Interviewer: What is the starting design, and how does it sit on its target? We have a nanobody and a bacterial TIGR03668 family PPOX class F420-dependent oxidoreductase.

Target: MRRRAEEAHVARMATVHPRGWAHLVPIVFVLEGGVLYTSVDAKPKRTPELRRIRNIRSNPQVTVLLDHYDEAWEELWWVRLRGPARILEEGEERARAVALLREKYPQYRDMPPQGAVIAVDVEEWRGWAWRSLQ

Starting nanobody: QVQLQESGGGLVQPGGSLRLSCAASGSDISNYIMGWYRQAPGKQREQVATINGRGSTNYADSVKGRFTISRDNAKNTVYLQMNSLKPEDTAVYYCNAFLLSSSLTMEESWGQGTQVTVSS

Structure prediction before any mutation:
Amino acid sequence: MRRRAEEAHVARMATVHPRGWAHLVPIVFVLEGGVLYTSVDAKPKRTPELRRIRNIRSNPQVTVLLDHYDEAWEELWWVRLRGPARILEEGEERARAVALLREKYPQYRDMPPQGAVIAVDVEEWRGWAWRSLQ
Amino acid sequence: QVQLQESGGGLVQPGGSLRLSCAASGSDISNYIMGWYRQAPGKQREQVATINGRGSTNYADSVKGRFTISRDNAKNTVYLQMNSLKPEDTAVYYCNAFLLSSSLTMEESWGQGTQVTVSS
Repeated sequence: MRRRAEEAHVARMATVHPRGWAHLVPIVFVLEGGVLYTSVDAKPKRTPELRRIRNIRSNPQVTVLLDHYDEAWEELWWVRLRGPARILEEGEERARAVALLREKYPQYRDMPPQGAVIAVDVEEWRGWAWRSLQ
Repeated sequence: QVQLQESGGGLVQPGGSLRLSCAASGSDISNYIMGWYRQAPGKQREQVATINGRGSTNYADSVKGRFTISRDNAKNTVYLQMNSLKPEDTAVYYCNAFLLSSSLTMEESWGQGTQVTVSS
């Protein structure tokens, strides 16, 4: 019973499978200039991480949900972000995204993300907060 | 919180052009997603165009090829160049600024709107 910081630091990313269903996984992420960045672990064989890359290459449209749960429901909120994703395997933008991820997540400071970075160019957003209904 | 003021609306004939401006104050908009939205009488507000901090743009299908969004961060201003205007473009046009930072600080601001009327 305690709230972990992971809800403030974790989002849910949905990609579109070629057969039409949503592929949904938790992510850690950073935001800069209207772009959401998250890394992909390239090491595990046949992982959900590789599915995201394949899905994005088939259909680049991505949805990301950020939310906050609290036992005091007046503190509830969520934000849904939508936009096309790009796969960054190298280059200056990838290096910047990695730097941002290492600043936000101490776990990356000793072991930087080594896989591709997914960059979502946010084009549409919708928010809700319980207090906004008051 | 950023404050937004639109200008440049007016009456124009079909096929004409207008350039809307959105001057921002109170915060530097360099990292905001800036956008133009419009609302015609009796209709829901719709997204017309957005531009993010990297300069990537998105347009509604109904305006692609006719409208161009741009930003001048040195002047803290966003523009919408509207060419080949049609009567269907008649609406109040609103500027929007959206920021969601890595610290999960969320901010969204709207301008008061500027009327665009396309009519003979």

Designer: All structures and binding effects here are computed, not measured. Numbering is sequential along each chain, with no antibody scheme. The nanobody's CDR1 rests against target Gly33 and Gly34. In CDR2, Gly53 makes a backbone hydrogen bond with target Gly33, and Arg54 forms a salt bridge with target Glu93. CDR3 covers a hydrophobic target surface that includes Leu31, Leu66, Val79, Leu81 and Trp125.

Interviewer: What happens with Asn58His in CDR2, where the asparagine lies against target Glu123?

Designer: Predicted binding is improved, and this mutant becomes the incumbent, the design that further replacements build on. Histidine touches the same glutamate. Its ring may offer more contact surface while remaining polar enough for an acidic neighbour.

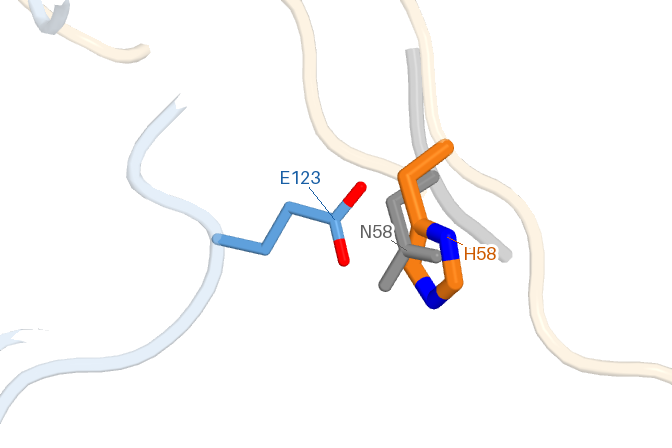
Asn58His beside target Glu123, with the old side chain gray, the new one orange and target residues blue. Throughout, dashed lines are the polar contacts of just the one model drawn; some don't hold up in repeat predictions, and the text doesn't count them.

Interviewer: In CDR3, Leu104 touches target Leu66 and Trp77. What about Leu104Gly?

Designer: Predicted binding is essentially unchanged, so the incumbent stays. The glycine makes a backbone hydrogen bond with target Ala5. Binder Met106 and Glu108 gain backbone bonds to target Arg3 and Met1, and binder Glu107 pairs with target Arg2. These additions may offset the lost hydrophobic contact.

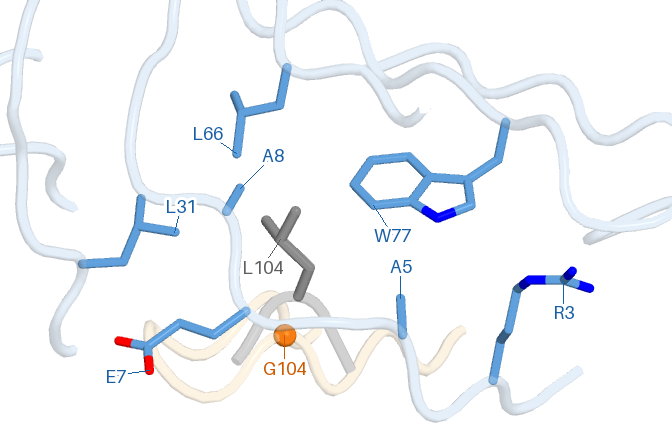
Leu104Gly with target residues including Ala5, Leu66 and Trp77.

Interviewer: Binder Ser101 only grazes target Leu31. How does Ser101Tyr fare?

Designer: It is predicted to bind much more weakly. Tyrosine makes the same marginal contact, so the contacts do not explain the loss.

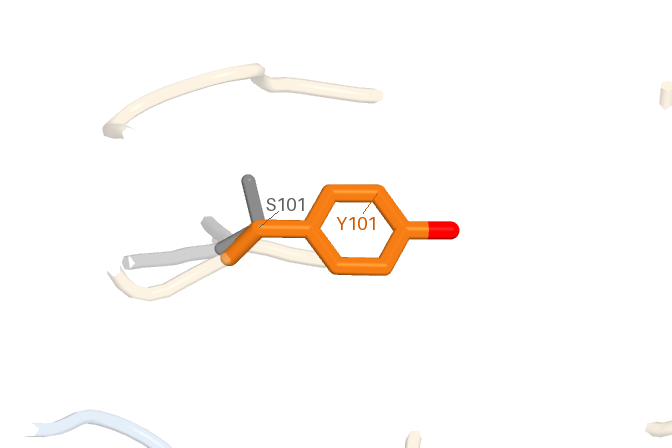
Ser101Tyr, with no target residue close enough to be drawn.

Interviewer: And Ser102His? That serine hydrogen-bonds to the backbone of target Leu31.

Designer: Predicted binding is reduced. Histidine finds no consistent partner on the target. A small hydroxyl probably reaches the backbone at a spot that a ring cannot easily use.

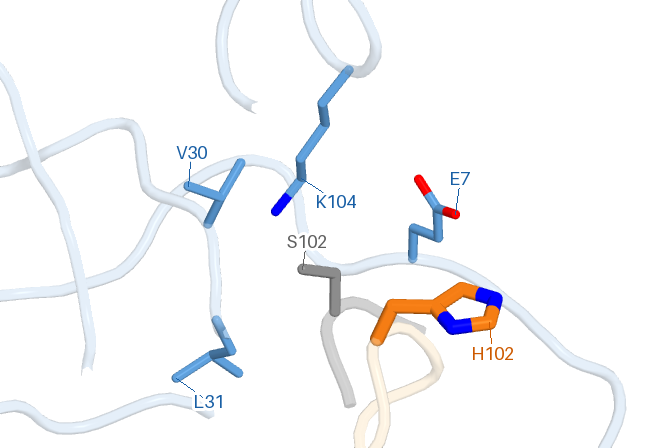
Ser102His with target Glu7, Val30, Leu31 and Lys104.

Interviewer: Binder Phe98 rests on target Trp125. What does Phe98Leu do?

Designer: The modelled interface deteriorates sharply. Leucine still meets the tryptophan, but the nanobody shifts, and its Thr50 gains a hydrogen bond to the backbone of target Glu123. In this version of the loop, the phenyl ring may help hold the binding orientation.

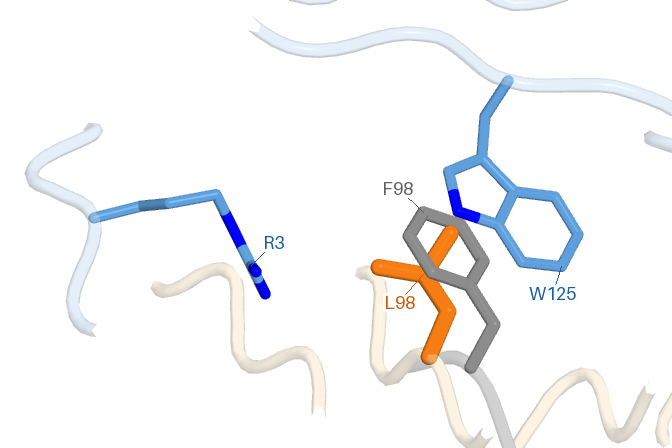
Phe98Leu with target Arg3 and Trp125.

Interviewer: What about Leu100Tyr, where the leucine contacts target Leu31 and Leu81?

Designer: It is predicted to impair binding severely. Tyrosine touches target Leu31 and Leu66 in a shifted pose. Binder Thr50, Ser56 and Met106 pick up contacts, while binder Leu104 loses target Trp77. A larger side chain with a polar tip may fit this hydrophobic patch poorly.

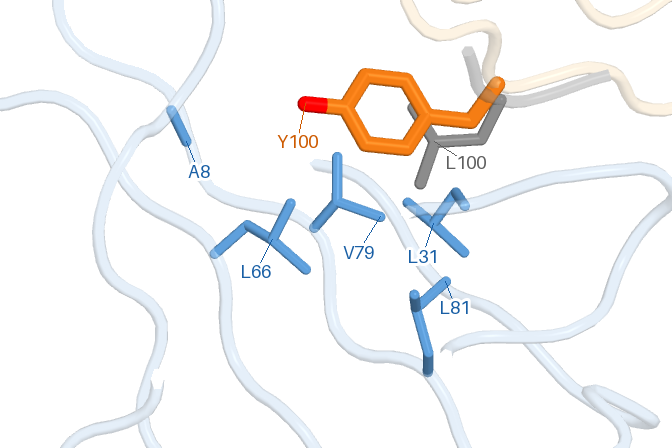
Leu100Tyr with target Ala8, Leu31, Leu66, Val79 and Leu81.

Interviewer: And Leu100Phe, replacing that same leucine beside target Leu31 and Leu81?

Designer: Predicted binding is reduced, though less than with tyrosine. Phenylalanine keeps both partners and adds target Leu66 and Val79, so touching more residues need not mean a better fit. Both results suggest that aromatic bulk is unwelcome here, with the hydroxyl an extra burden.

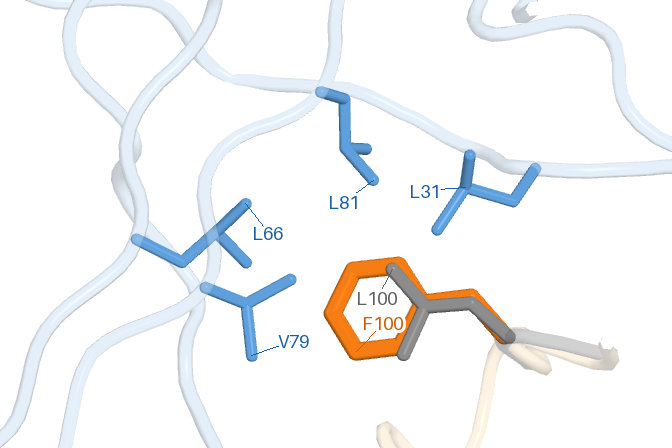
Leu100Phe with target Leu31, Leu66, Val79 and Leu81.

Interviewer: Binder Glu108 hydrogen-bonds to target Trp125. What follows from Glu108Lys?

Designer: It is predicted to destabilize the complex greatly. Lysine lies against the tryptophan without the hydrogen bond, and binder Ile33 loses contact with that ring. Glutamate can accept a bond from the indole NH and charged lysine cannot, which probably contributes.

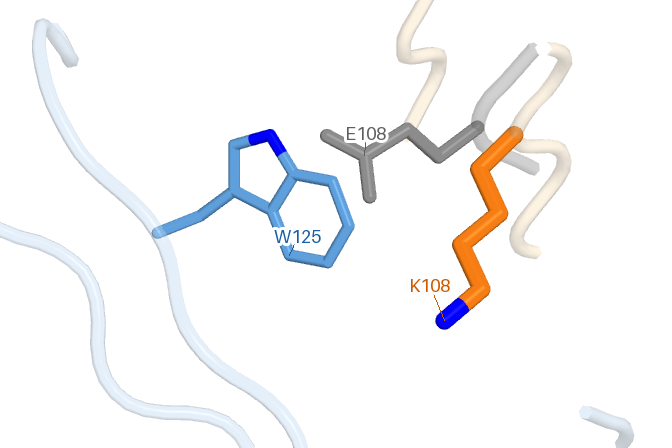
Glu108Lys beside target Trp125.

Interviewer: Back in CDR2, Ser56 scarcely reaches target Asp121. What about Ser56Arg?

Designer: This mutant is predicted to bind more tightly and becomes the incumbent, carrying His58 and Arg56. The long arginine lies against target Asp121 and forms a salt bridge with it. That apparently outweighs any repulsion from nearby target Arg86.

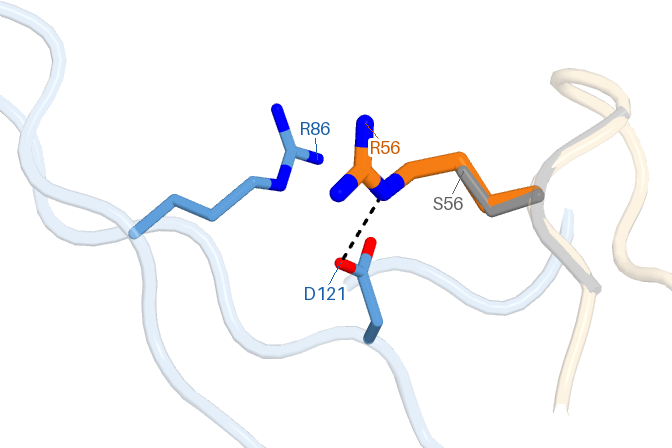
Ser56Arg with target Arg86 and Asp121.

Interviewer: In this incumbent, His58 both touches and hydrogen-bonds to target Glu123. How does His58Tyr compare?

Designer: The modelled interface deteriorates. Tyrosine keeps the contact but loses the hydrogen bond, suggesting that the placement of the polar group matters more than ring size.

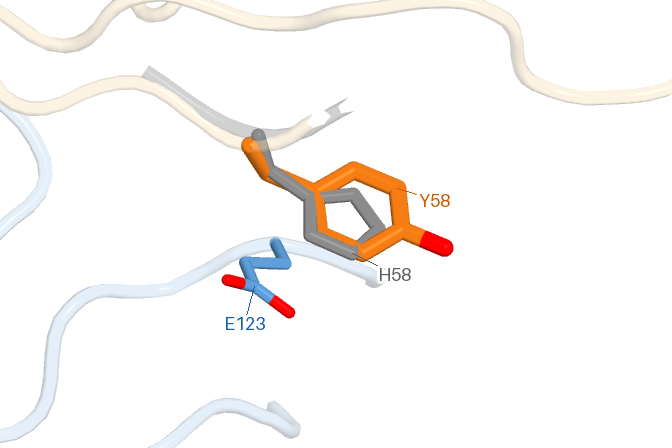
His58Tyr beside target Glu123.

Interviewer: Binder Met106 sits against target Met1 and Val79. What does Met106Trp do?

Designer: Predicted binding is reduced. Tryptophan has the same partners, so the contacts offer no clear reason. Perhaps the rigid ring adapts less well than methionine in this pose.

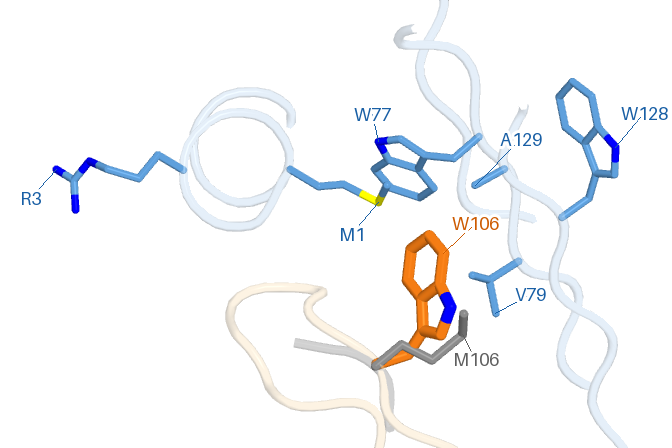
Met106Trp with target residues including Met1, Trp77 and Val79.

Interviewer: What about Gly53Thr, at the glycine whose backbone bonds to target Gly33?

Designer: Predicted binding is greatly reduced. The nanobody cannot be placed reliably, so there are no new contacts to interpret. A branched side chain may obstruct the close approach of the backbones, or disfavor a conformation that glycine allows.

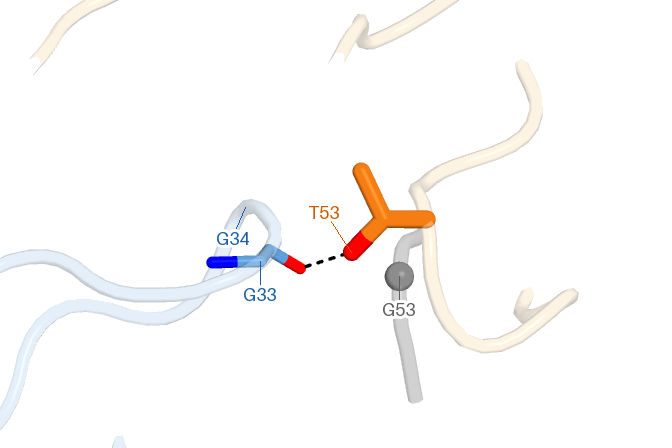
Gly53Thr with target Gly33 and Gly34.

Interviewer: Take Asn31Asp, Arg56Ser and Met106Phe together. The asparagine touches target Gly33, the arginine pairs with target Asp121, and the methionine meets target Met1 and Val79.

Designer: The combination is predicted to bind more weakly. Binder Asp31 only brushes target Gly33 and Gly34, the serine lacks the salt bridge, and phenylalanine keeps methionine's partners. Undoing the earlier arginine gain is a plausible cause, but the three effects cannot be separated.

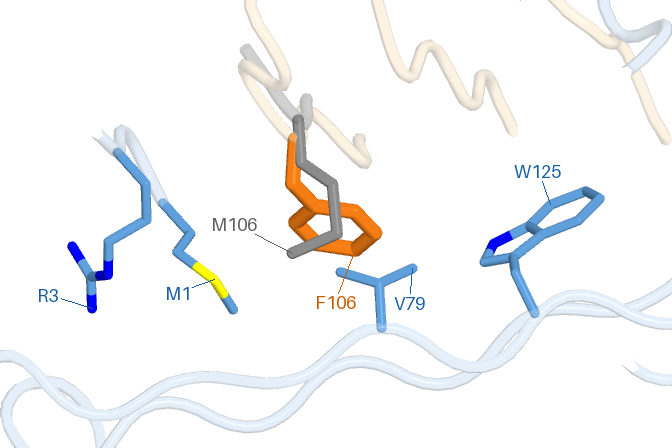
Met106Phe with target Met1, Arg3, Val79 and Trp125.

Interviewer: How about Phe98Val, Leu104Gly and Met106Trp? In the incumbent, Phe98 touches target Leu81 and Trp125, Leu104 touches target Ala5, Ala8, Phe29 and Leu66, and Met106 touches target Met1 and Val79.

Designer: The modelled interface improves, and all three enter the incumbent. The nanobody repositions, with its Trp106 spreading across target Val79, Trp125, Arg126 and Gly127. The valine still meets target Trp125, while the glycine only skims target Trp77 and Val79. Binder Leu100 trades target Leu31 for Val122 and Trp125, and binder Arg54 gains a salt bridge with target Glu92. Binder Gln47 and Glu108 lose their hydrogen bonds to the target.

Alone, Leu104Gly is neutral and Met106Trp unfavorable, and shrinking Phe98 to leucine is very unfavorable. The replacements therefore seem to depend on one another. The two smaller residues may allow a pose that accommodates the tryptophan, but no single one can take the credit.

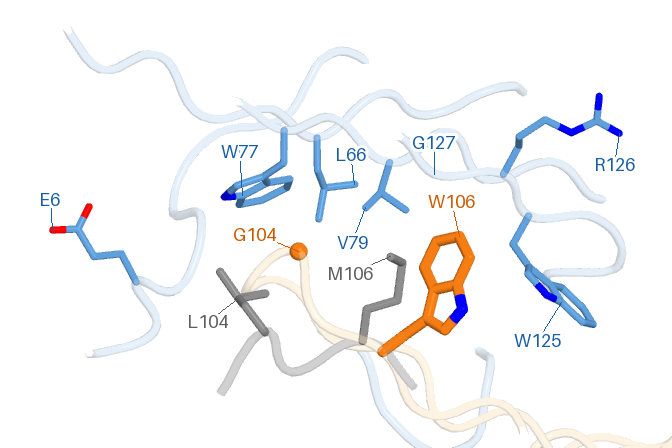
Met106Trp and Leu104Gly with target residues including Trp77, Val79, Trp125, Arg126 and Gly127.

Interviewer: What happens with Gly53Met, Ser101His and Ser103Asp? Binder Gly53 bonds to target Gly33. Binder Ser101 lightly touches target Leu31 and Leu66, and binder Ser103 grazes target Ala5, Glu6, Glu7 and Trp77.

Designer: They are predicted to impair binding severely, and no reliable arrangement of the complex emerges. Earlier enlargements at binder positions 53 and 101 each fare badly, and the aspartate could be repelled by the target's glutamates. Any of these might contribute.

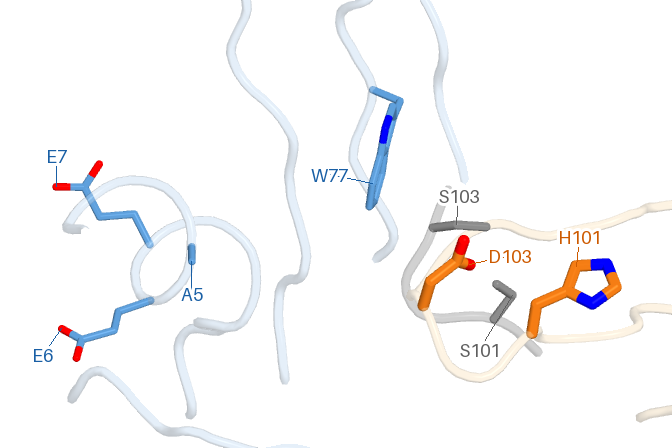
Ser103Asp and Ser101His with target Ala5, Glu6, Glu7 and Trp77.

Interviewer: And Ser103Ala alone, starting from those same light contacts?

Designer: Predicted binding stays about the same, so the incumbent keeps serine. Alanine settles against target Ala5. The serine hydroxyl appears to contribute little.

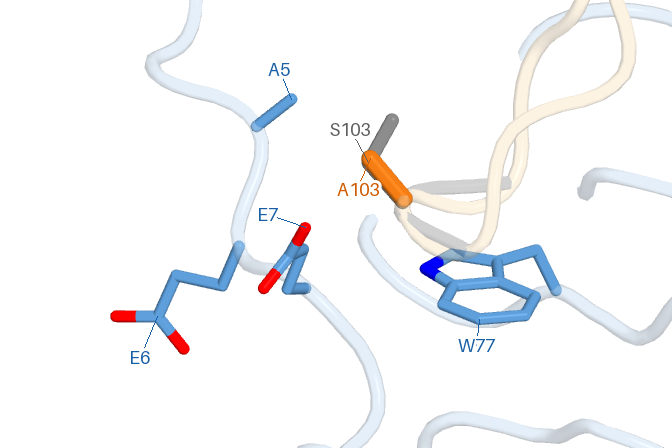
Ser103Ala with target Ala5, Glu6, Glu7 and Trp77.

Interviewer: Consider Arg56Ser, Ser102Thr and Trp106Met. The arginine pairs with target Asp121, and the tryptophan covers target Val79 and Trp125 through Gly127. Binder Ser102 now hydrogen-bonds to target Glu7, shares a backbone bond with target Ala8 and touches target Phe29.

Designer: Together they are predicted to destabilize the complex. Threonine keeps the backbone bond and touches target Glu7, but loses the hydrogen bond to it and the contact with target Phe29. Methionine retains only target Trp125. The salt bridges to target Asp121 and Glu92 also disappear, so the cost may be spread over several sites.

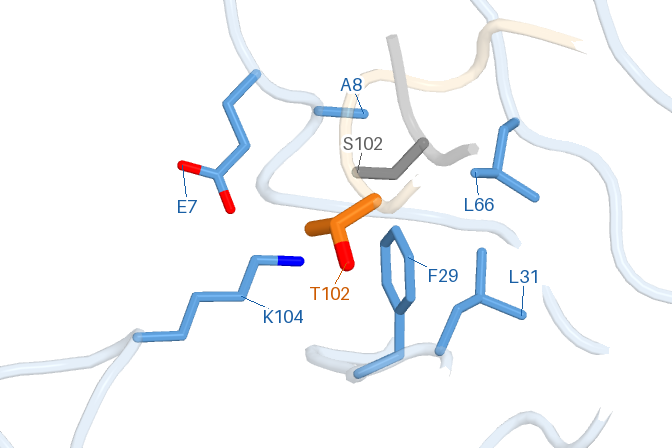
Ser102Thr with target residues including Glu7, Ala8 and Phe29.

Interviewer: Which design comes out best overall?

Designer: The incumbent carrying Ser56Arg, Asn58His, Phe98Val, Leu104Gly and Met106Trp. It is predicted to bind far more tightly than the starting nanobody, and its interface is modelled with confidence.

Final nanobody: QVQLQESGGGLVQPGGSLRLSCAASGSDISNYIMGWYRQAPGKQREQVATINGRGRTHYADSVKGRFTISRDNAKNTVYLQMNSLKPEDTAVYYCNAVLLSSSGTWEESWGQGTQVTVSS

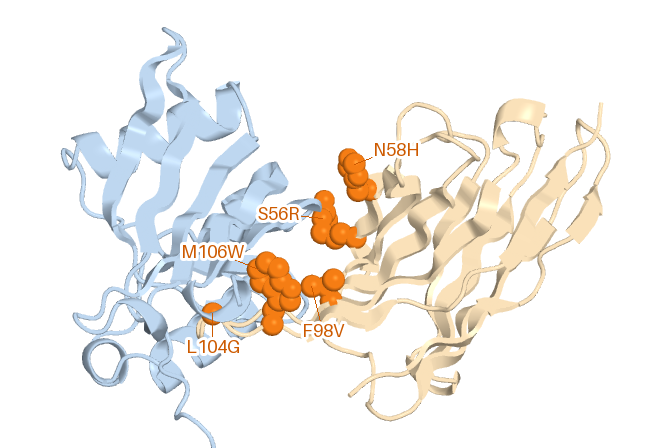
The whole final complex, with the target pale blue, the binder pale orange and side chains that differ from the start as orange spheres.

Interviewer: So what does this target want from a binder?

Designer: The predictions favor a CDR2 that complements the target's acidic residues: Arg54 for target Glu92 and Glu93, Arg56 for target Asp121, and histidine at 58 for target Glu123. Binder Asn52 adds a hydrogen bond to target Asp121. They also favor glycine at binder position 53, close against target Gly33, with binder Asn31 and Ile33 resting on the same target loop.

In CDR3, they favor hydrophobic side chains around target Trp125: the binder's Val98, Leu100 and Trp106. The valine and tryptophan are supported only as a set with Gly104. A small hydroxyl at binder position 102 suits the polar groups of target Glu7 and Ala8, while binder position 103 accepts serine or alanine.

They disfavor larger residues at binder positions 53, 101 and 102, tyrosine at 58 and, at least in the earlier pose, aromatic rings at 100 and lysine at 108. The sizes of CDR3 side chains are best judged together, because a replacement that reduces predicted binding alone can belong to a combination that improves it.